Biochemist: The target is the bacterial toxin HicA: MKRYKVKEVIKMLEADGWELIATKGDHRQFKHPNKKGKVTVRGQKNEVLNQFLLNSIWKQAGWK

The starting antibody Fv, numbered sequentially along each chain, is: VH: EVQLVESGGGLVQPGGSLRLSCAASGFDDDPTAMHWVRQAPGKGLEWVASILPPVSYTSYADSVKGRFTISADTSKNTAYLQMNSLRAEDTAVYYCARQSTGGAYARRTLGYWGQGTLVTVSS VL: DIQMTQSPSSLSASVGDRVTITCRASQSISSYLAWYQQKPGKAPKLLIYSASYLQSGVPSRFSGSRSGTDFTLTISSLQPEDFATYYCQQYYSNRFTFGQGTKVEIK

A model of the two together, with the target as the first chain:
Amino acid sequence: MKRYKVKEVIKMLEADGWELIATKGDHRQFKHPNKKGKVTVRGQKNEVLNQFLLNSIWKQAGWK
Amino acid sequence: EVQLVESGGGLVQPGGSLRLSCAASGFDDDPTAMHWVRQAPGKGLEWVASILPPVSYTSYADSVKGRFTISADTSKNTAYLQMNSLRAEDTAVYYCARQSTGGAYARRTLGYWGQGTLVTVSS
Amino acid sequence: DIQMTQSPSSLSASVGDRVTITCRASQSISSYLAWYQQKPGKAPKLLIYSASYLQSGVPSRFSGSRSGTDFTLTISSLQPEDFATYYCQQYYSNRFTFGQGTKVEIK
């Protein structure tokens, strides 16, 4: 399975309509206009996320 | 430079199956959503299905849910539409579309389209 | 699903005319509305996104606006290449829907 950089995950969120609403350091929070909850993505843009972090993001985004 | 090419259309009997392909070329490797939109002869546009590939996050129009399956092979930059239990009402030109590039305001619009492939469902 | 009701279904106009096409959403979609142009035998082309922003390369005679759930596409001075069918599309939900289209014909 392909691993993903933070910047690639951000592009996937944006492709699904998630919008950046806050940045604190390297933590980015996203909201969706018609989905409940937030998605938090941690790390610098070129950092590769491990599978545990990816699965958490997938769950927050409603993709898994 | 960028291109979407649909293939796999043809004549099929009611109840039959057909698989459409959409090959993308000239795009960067960034993750993006792919869509199928159809247009019956002389009629308007109808969205059919969407996929956000690496995570296989899919959405379907009610008219095709349970009968059609969208999928993608990112290594081939290709999206597919498997169409089962075809009906006369499924007769249409099927367009592949890729969402726009750019900022959040343009994203999720359909900025890139193929030329379409005709599917005819007839006895 | 969100229904998009487009009017008129067709119109006839002369070069130089101001043309207005409307689209009404069955619920609030914020400004998540796009307009497409389609010529016979061709794929649709994106004209306007987010209700009022022109896609790159689209002439400035095209404009879009929103009032609540009512959306308008305006062509300020119709040109010969603008005779086509126009569609609105909501992208507020992941279940996209289009208006039924407006055919703009030469008078």

Structural biologist: All structures and binding effects here are computed by a model, not measured.

Biochemist: Heavy-chain Asp30 forms a salt bridge with target Lys11, Pro54 meets target Tyr4 and Met12, and Val55 meets target Trp58 and Trp63. Predict how D30W, P54F and V55W together affect engagement.

Structural biologist: Probably much weaker engagement. The pose shifts: heavy-chain Phe54 reaches target Tyr4, Glu8, Lys11 and Met12, but the tryptophan at 30 only grazes Lys11 and the one at 55 has no lasting contact. Lost charge pairing and added bulk may both hurt.

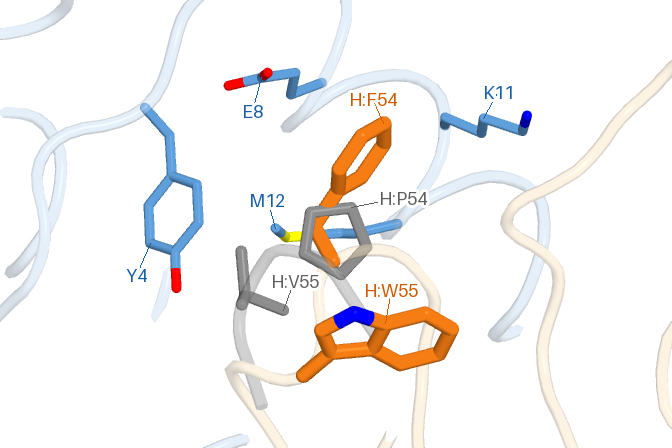
Heavy-chain P54F and V55W near target Tyr4, Glu8, Lys11 and Met12, with the old binder overlaid on the new pose (old side chains gray, new orange, target blue). Throughout, dashed lines are the polar contacts of just the one model drawn; the text counts only contacts that most of the models share.

Biochemist: Heavy-chain Arg107 pairs with target Glu14, heavy-chain Arg108 lies against target Ala15 and Gly17, and light-chain Asn94 hydrogen-bonds to target Asp16. Does combining R107T, R108K and N94H gain or lose affinity?

Structural biologist: It loses much of its predicted affinity, and no reliable pose emerges. The arginines may suit this acidic stretch, though no mutation is isolated.

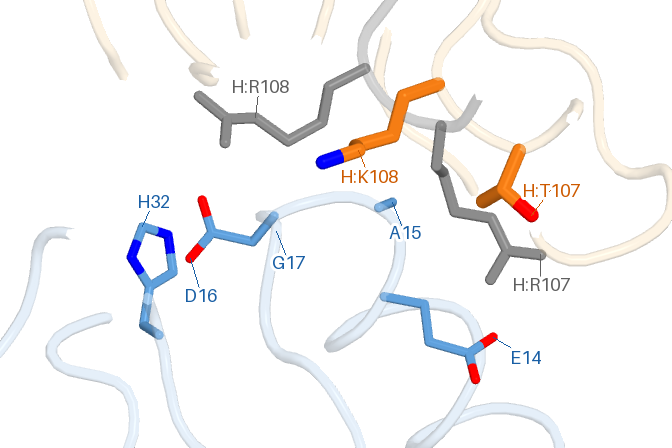
Heavy-chain R107T and R108K near target Glu14, Ala15, Asp16 and Gly17.

Biochemist: Light-chain Tyr92 touches target Pro33 and Asn34, with a backbone hydrogen bond to the latter. Is Y92I a gain or a loss?

Structural biologist: A predicted gain, making this the current lead. The isoleucine keeps only the Pro33 contact, while heavy-chain Pro31 reaches target Lys11 and heavy-chain Pro54 gains a backbone hydrogen bond to target Tyr4. A smaller hydrophobic residue may let the antibody settle better.

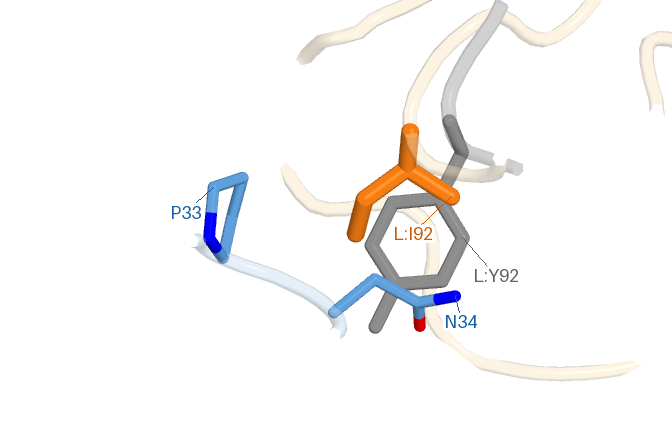
Light-chain Y92I beside target Pro33 and Asn34.

Biochemist: Heavy-chain Ser100 has no consistent target contact. What does S100H do to the strength of the complex?

Structural biologist: Nothing notable is predicted, probably because histidine finds no partner either. The current lead stays.

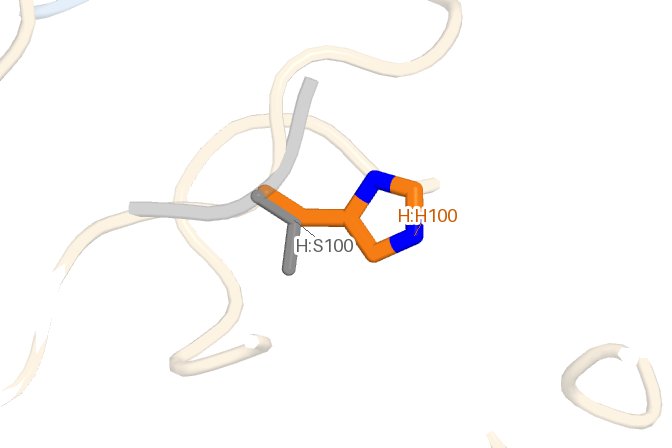
Heavy-chain S100H, with no target residue close enough to show.

Biochemist: Heavy-chain Leu52 touches target Met12 and Trp63. Heavy-chain Tyr57 touches target Asp16 and Trp63 and hydrogen-bonds to Lys35, while heavy-chain Arg107 meets target Glu14. How do L52Y, Y57F and R107G together affect the bound state?

Structural biologist: The modelled bound state is strongly destabilised, with no dependable pose. Crowding at 52, the missing hydroxyl or the lost arginine could each contribute.

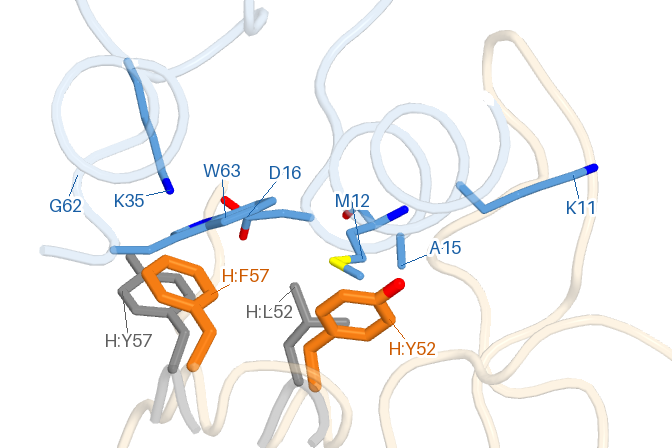
Heavy-chain L52Y and Y57F, overlaid on the earlier pose, near target Met12, Asp16, Lys35 and Trp63.

Biochemist: Heavy-chain Gln99 hydrogen-bonds to the backbone of target Ala15. Gain, loss or no change from Q99T?

Structural biologist: A predicted loss. Threonine makes no lasting contact, probably being too short to reach that backbone, and heavy-chain Leu52 loses target Met12.

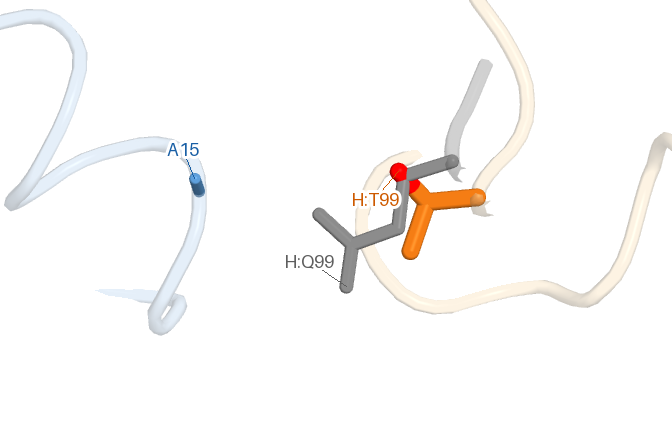
Heavy-chain Q99T beside target Ala15.

Biochemist: Heavy-chain Thr32 grazes target Ala15, heavy-chain Tyr57 meets target Asp16, Lys35 and Trp63, and light-chain Ile92 meets target Pro33. Predict engagement with T32I, Y57L and I92D.

Structural biologist: Probably much weaker. Heavy-chain Ile32 has no steady partner, heavy-chain Leu57 keeps only target Asp16, and light-chain Asp92 trades packing for a backbone hydrogen bond to target Asn34. Heavy-chain Leu52 also loses target Trp63, so reduced hydrophobic packing is a plausible cause.

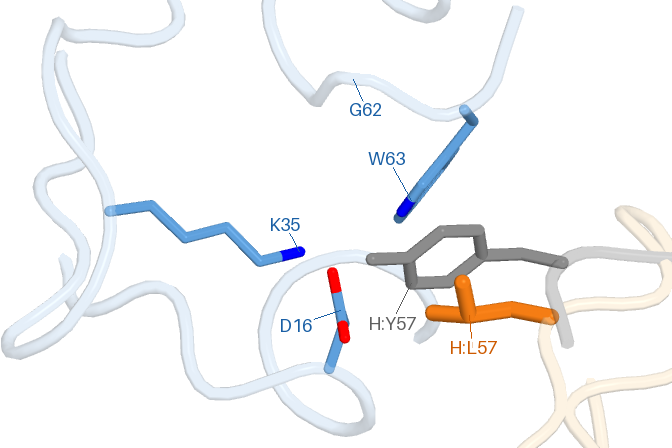
Heavy-chain Y57L near target Asp16, Lys35 and Trp63.

Biochemist: Heavy-chain Leu52 rests against target Met12 and Trp63. Does L52A alone gain or lose affinity?

Structural biologist: Predicted affinity falls sharply, and the antibody cannot be placed reliably. Alanine is probably too small to cover this hydrophobic patch.

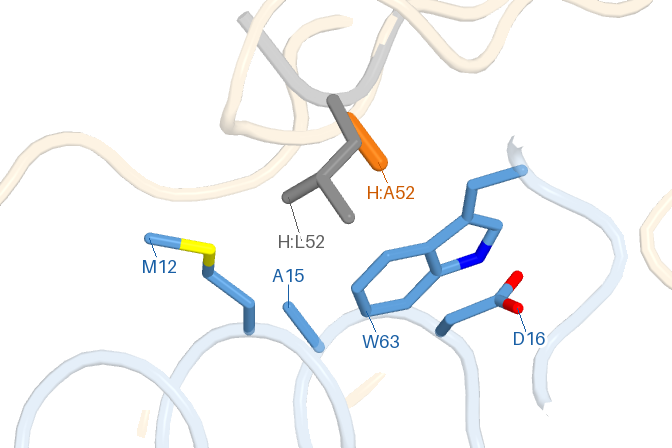
Heavy-chain L52A, overlaid on the earlier pose, near target Met12, Ala15, Asp16 and Trp63.

Biochemist: Heavy-chain Pro54 contacts target Tyr4 and Met12, and heavy-chain Tyr57 contacts target Asp16, Lys35 and Trp63. Light-chain Tyr32 hydrogen-bonds to target Glu19 and, like light-chain Ile92, touches target Pro33. Is the mutant with P54A, Y57R, Y32L and I92V a gain or a loss?

Structural biologist: Seemingly a large loss, with the predicted pose uncertain. Removing proline's rigidity and both aromatic rings may undermine the fit.

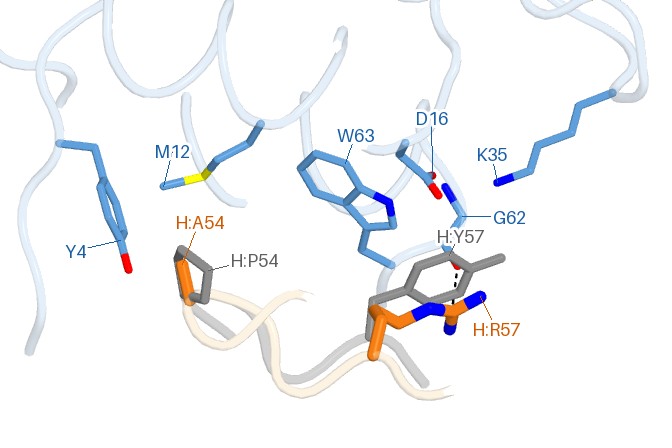
Heavy-chain P54A and Y57R near target Tyr4, Met12, Asp16, Lys35 and Trp63.

Biochemist: Heavy-chain Pro54 and Tyr57 have those same contacts, Val55 touches target Trp58 and Trp63, and heavy-chain Arg108 spans target Ala15 to Gly17. What do P54K, V55I, Y57V and R108F do to the complex?

Structural biologist: They are predicted to weaken it greatly. Without a trustworthy pose, the contacts cannot explain why.

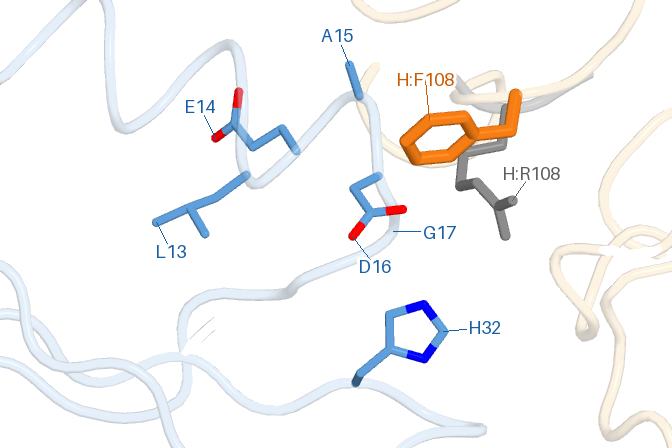
Heavy-chain R108F, overlaid on the earlier pose, near target Ala15, Asp16 and Gly17.

Biochemist: Heavy-chain Ser56 and Ser100 lack steady contacts, heavy-chain Tyr57 meets target Asp16, Lys35 and Trp63, and light-chain Asn94 hydrogen-bonds to target Asp16. How would you characterise the bound state with S56G, Y57I, S100H and N94D?

Structural biologist: It is stabilised in the model, and this mutant becomes the current lead. Heavy-chain Gly56 and His100 remain unengaged, and heavy-chain Ile57 keeps target Asp16 and Trp63. Target Lys35 loses its hydrogen bond but gains a salt bridge with light-chain Asp94, perhaps outweighing that aspartate's repulsion from target Asp16. Heavy-chain Leu52 switches to target Ala15 and Asp16. No single mutation can take the credit.

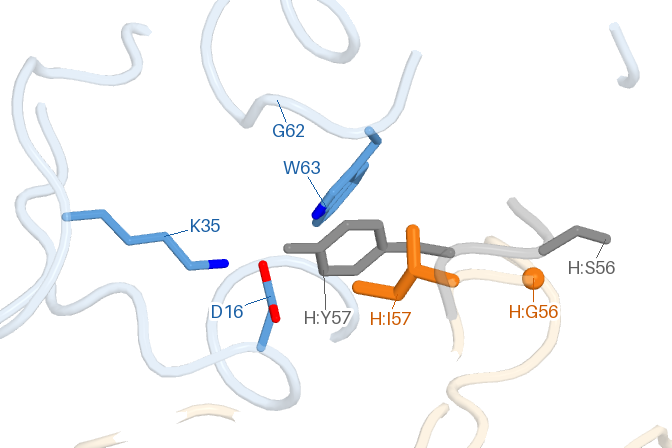
Heavy-chain S56G and Y57I near target Asp16, Lys35 and Trp63.

Biochemist: Heavy-chain Thr101 has no lasting target contact. Gain, loss or no change from T101Y?

Structural biologist: No real change is predicted, so the current lead stays. Tyrosine finds no partner either, and heavy-chain Arg108 loses target Asp16 at little apparent cost.

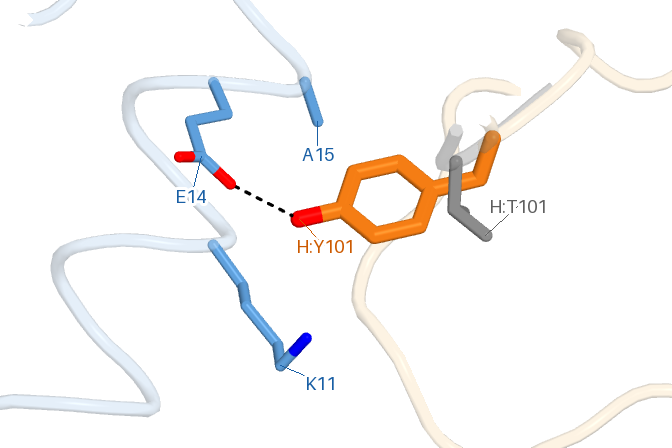
Heavy-chain T101Y near target Lys11, Glu14 and Ala15.

Biochemist: Heavy-chain Ile57 touches target Asp16 and Trp63, and light-chain Ile92 touches target Pro33 and Asn34. Heavy-chain Arg107 and light-chain Asp94 form salt bridges with target Glu14 and Lys35, respectively. Predict engagement with I57Y, I92Y, R107G and D94T.

Structural biologist: Probably far weaker, with no settled pose. Both tyrosines were accommodated in the starting design, so I suspect the removal of the charged partners.

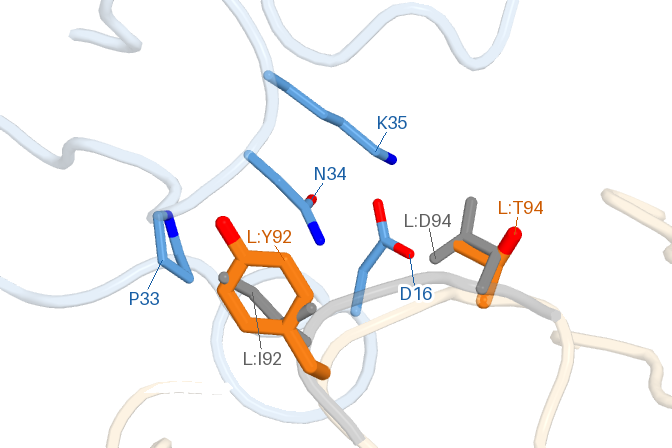
Light-chain I92Y and D94T near target Asp16, Pro33, Asn34 and Lys35.

Biochemist: The current lead retains those salt bridges, heavy-chain Val55 touches target Met12 and Trp63, and light-chain Ser93 grazes target Asn34. Do heavy-chain V55I and R107Y with light-chain S93R and D94S gain or lose affinity?

Structural biologist: They lose a great deal of predicted affinity. Heavy-chain Ile55 keeps valine's contacts, heavy-chain Tyr107 hydrogen-bonds to target Glu14, and light-chain Arg93 to target Asn34, while light-chain Ser94 is unengaged. The new hydrogen bonds may not compensate for the lost charge pairing.

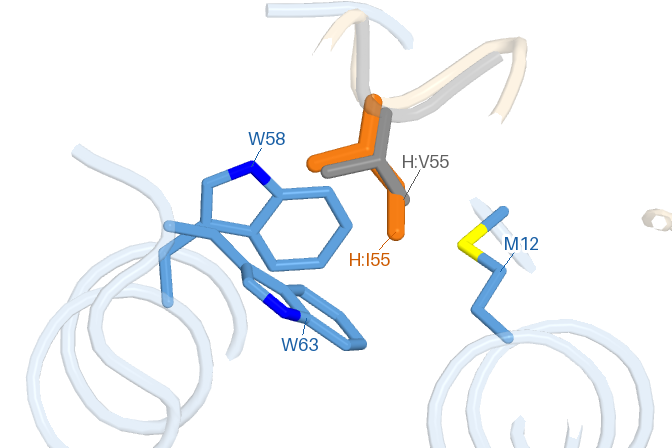
Heavy-chain V55I near target Met12, Trp58 and Trp63.

Biochemist: Heavy-chain Asp30 pairs with target Lys11, heavy-chain Val55 meets target Met12 and Trp63, and heavy-chain Arg108 meets target Asp16 and Gly17. Are D30R, V55Y and R108T together a gain or a loss?

Structural biologist: A large predicted loss, leaving the pose unresolved. Arginine at 30 may repel the target's lysine, tyrosine may crowd the hydrophobic patch, and threonine may be too short.

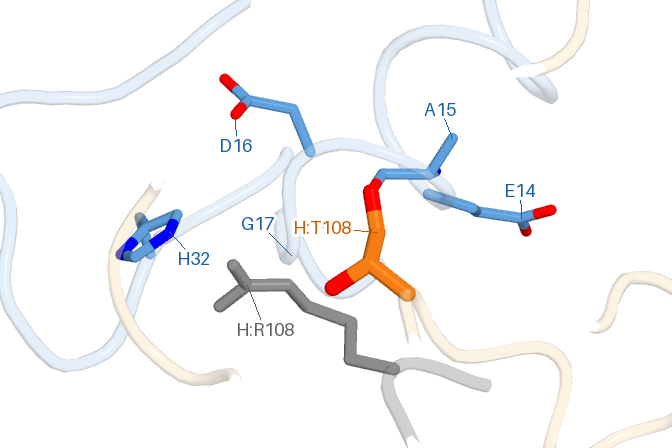
Heavy-chain R108T near target Glu14, Ala15, Asp16 and Gly17.

Biochemist: Heavy-chain Ala33 lacks steady contacts, heavy-chain Val55 touches target Met12 and Trp63, and light-chain Ser93 brushes target Asn34. What do A33M, V55P and S93D do to the complex?

Structural biologist: They are predicted to strengthen it, making this the current lead. Heavy-chain Pro55 adds target Trp58 to valine's contacts, heavy-chain Met33 grazes target Ala15 and Asp16, and light-chain Asp93 still only brushes Asn34. Heavy-chain Gln99 gains packing against target Ala15, while heavy-chain Arg107 loses its salt bridge. Closer packing may explain the gain, though the mutations' contributions cannot be separated.

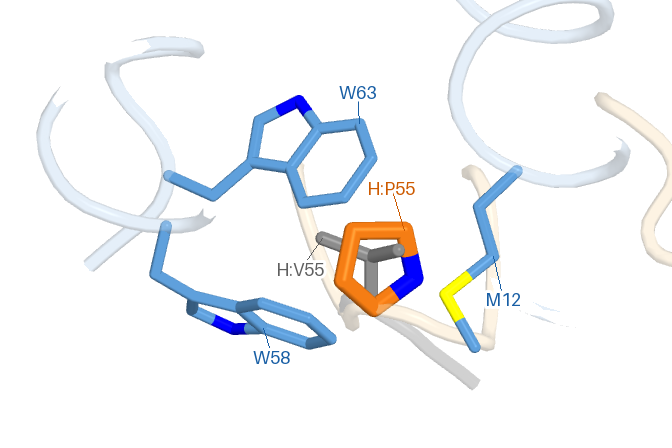
Heavy-chain V55P near target Met12, Trp58 and Trp63.

Biochemist: Which design is best overall?

Structural biologist: That mutant, predicted to bind far better than the start. It carries heavy-chain A33M, V55P, S56G, Y57I and S100H, and light-chain Y92I, S93D and N94D: VH: EVQLVESGGGLVQPGGSLRLSCAASGFDDDPTMMHWVRQAPGKGLEWVASILPPPGITSYADSVKGRFTISADTSKNTAYLQMNSLRAEDTAVYYCARQHTGGAYARRTLGYWGQGTLVTVSS VL: DIQMTQSPSSLSASVGDRVTITCRASQSISSYLAWYQQKPGKAPKLLIYSASYLQSGVPSRFSGSRSGTDFTLTISSLQPEDFATYYCQQYIDDRFTFGQGTKVEIK

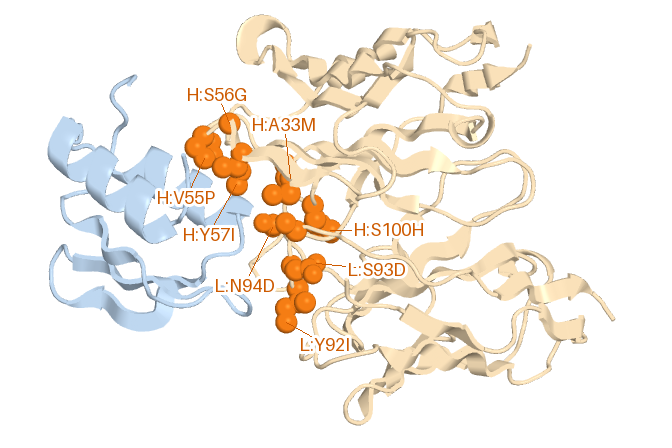
The final complex, with HicA pale blue, the antibody pale orange and the changed side chains as orange spheres.

Biochemist: What does HicA want from a binder?

Structural biologist: The predictions favor compact hydrophobic side chains, heavy-chain Leu52, Pro54, Pro55 and Ile57, across target Tyr4, Met12, Ala15, Asp16, Trp58 and Trp63. They also favor light-chain Ile92 against target Pro33, and heavy-chain Gln99 reaching the backbone of target Ala15. Single mutations support the choices at 52, 92 and 99.

Evidence elsewhere comes from combinations. It favors keeping heavy-chain Asp30 by target Lys11, heavy-chain Arg107 and Arg108 along target Glu14 to Gly17, and light-chain Tyr32 by target Glu19. The predictions argue against shortening heavy-chain Leu52 or Gln99 and, less certainly, against aromatics at heavy-chain 52, 54 or 55 and the loss of those charged residues.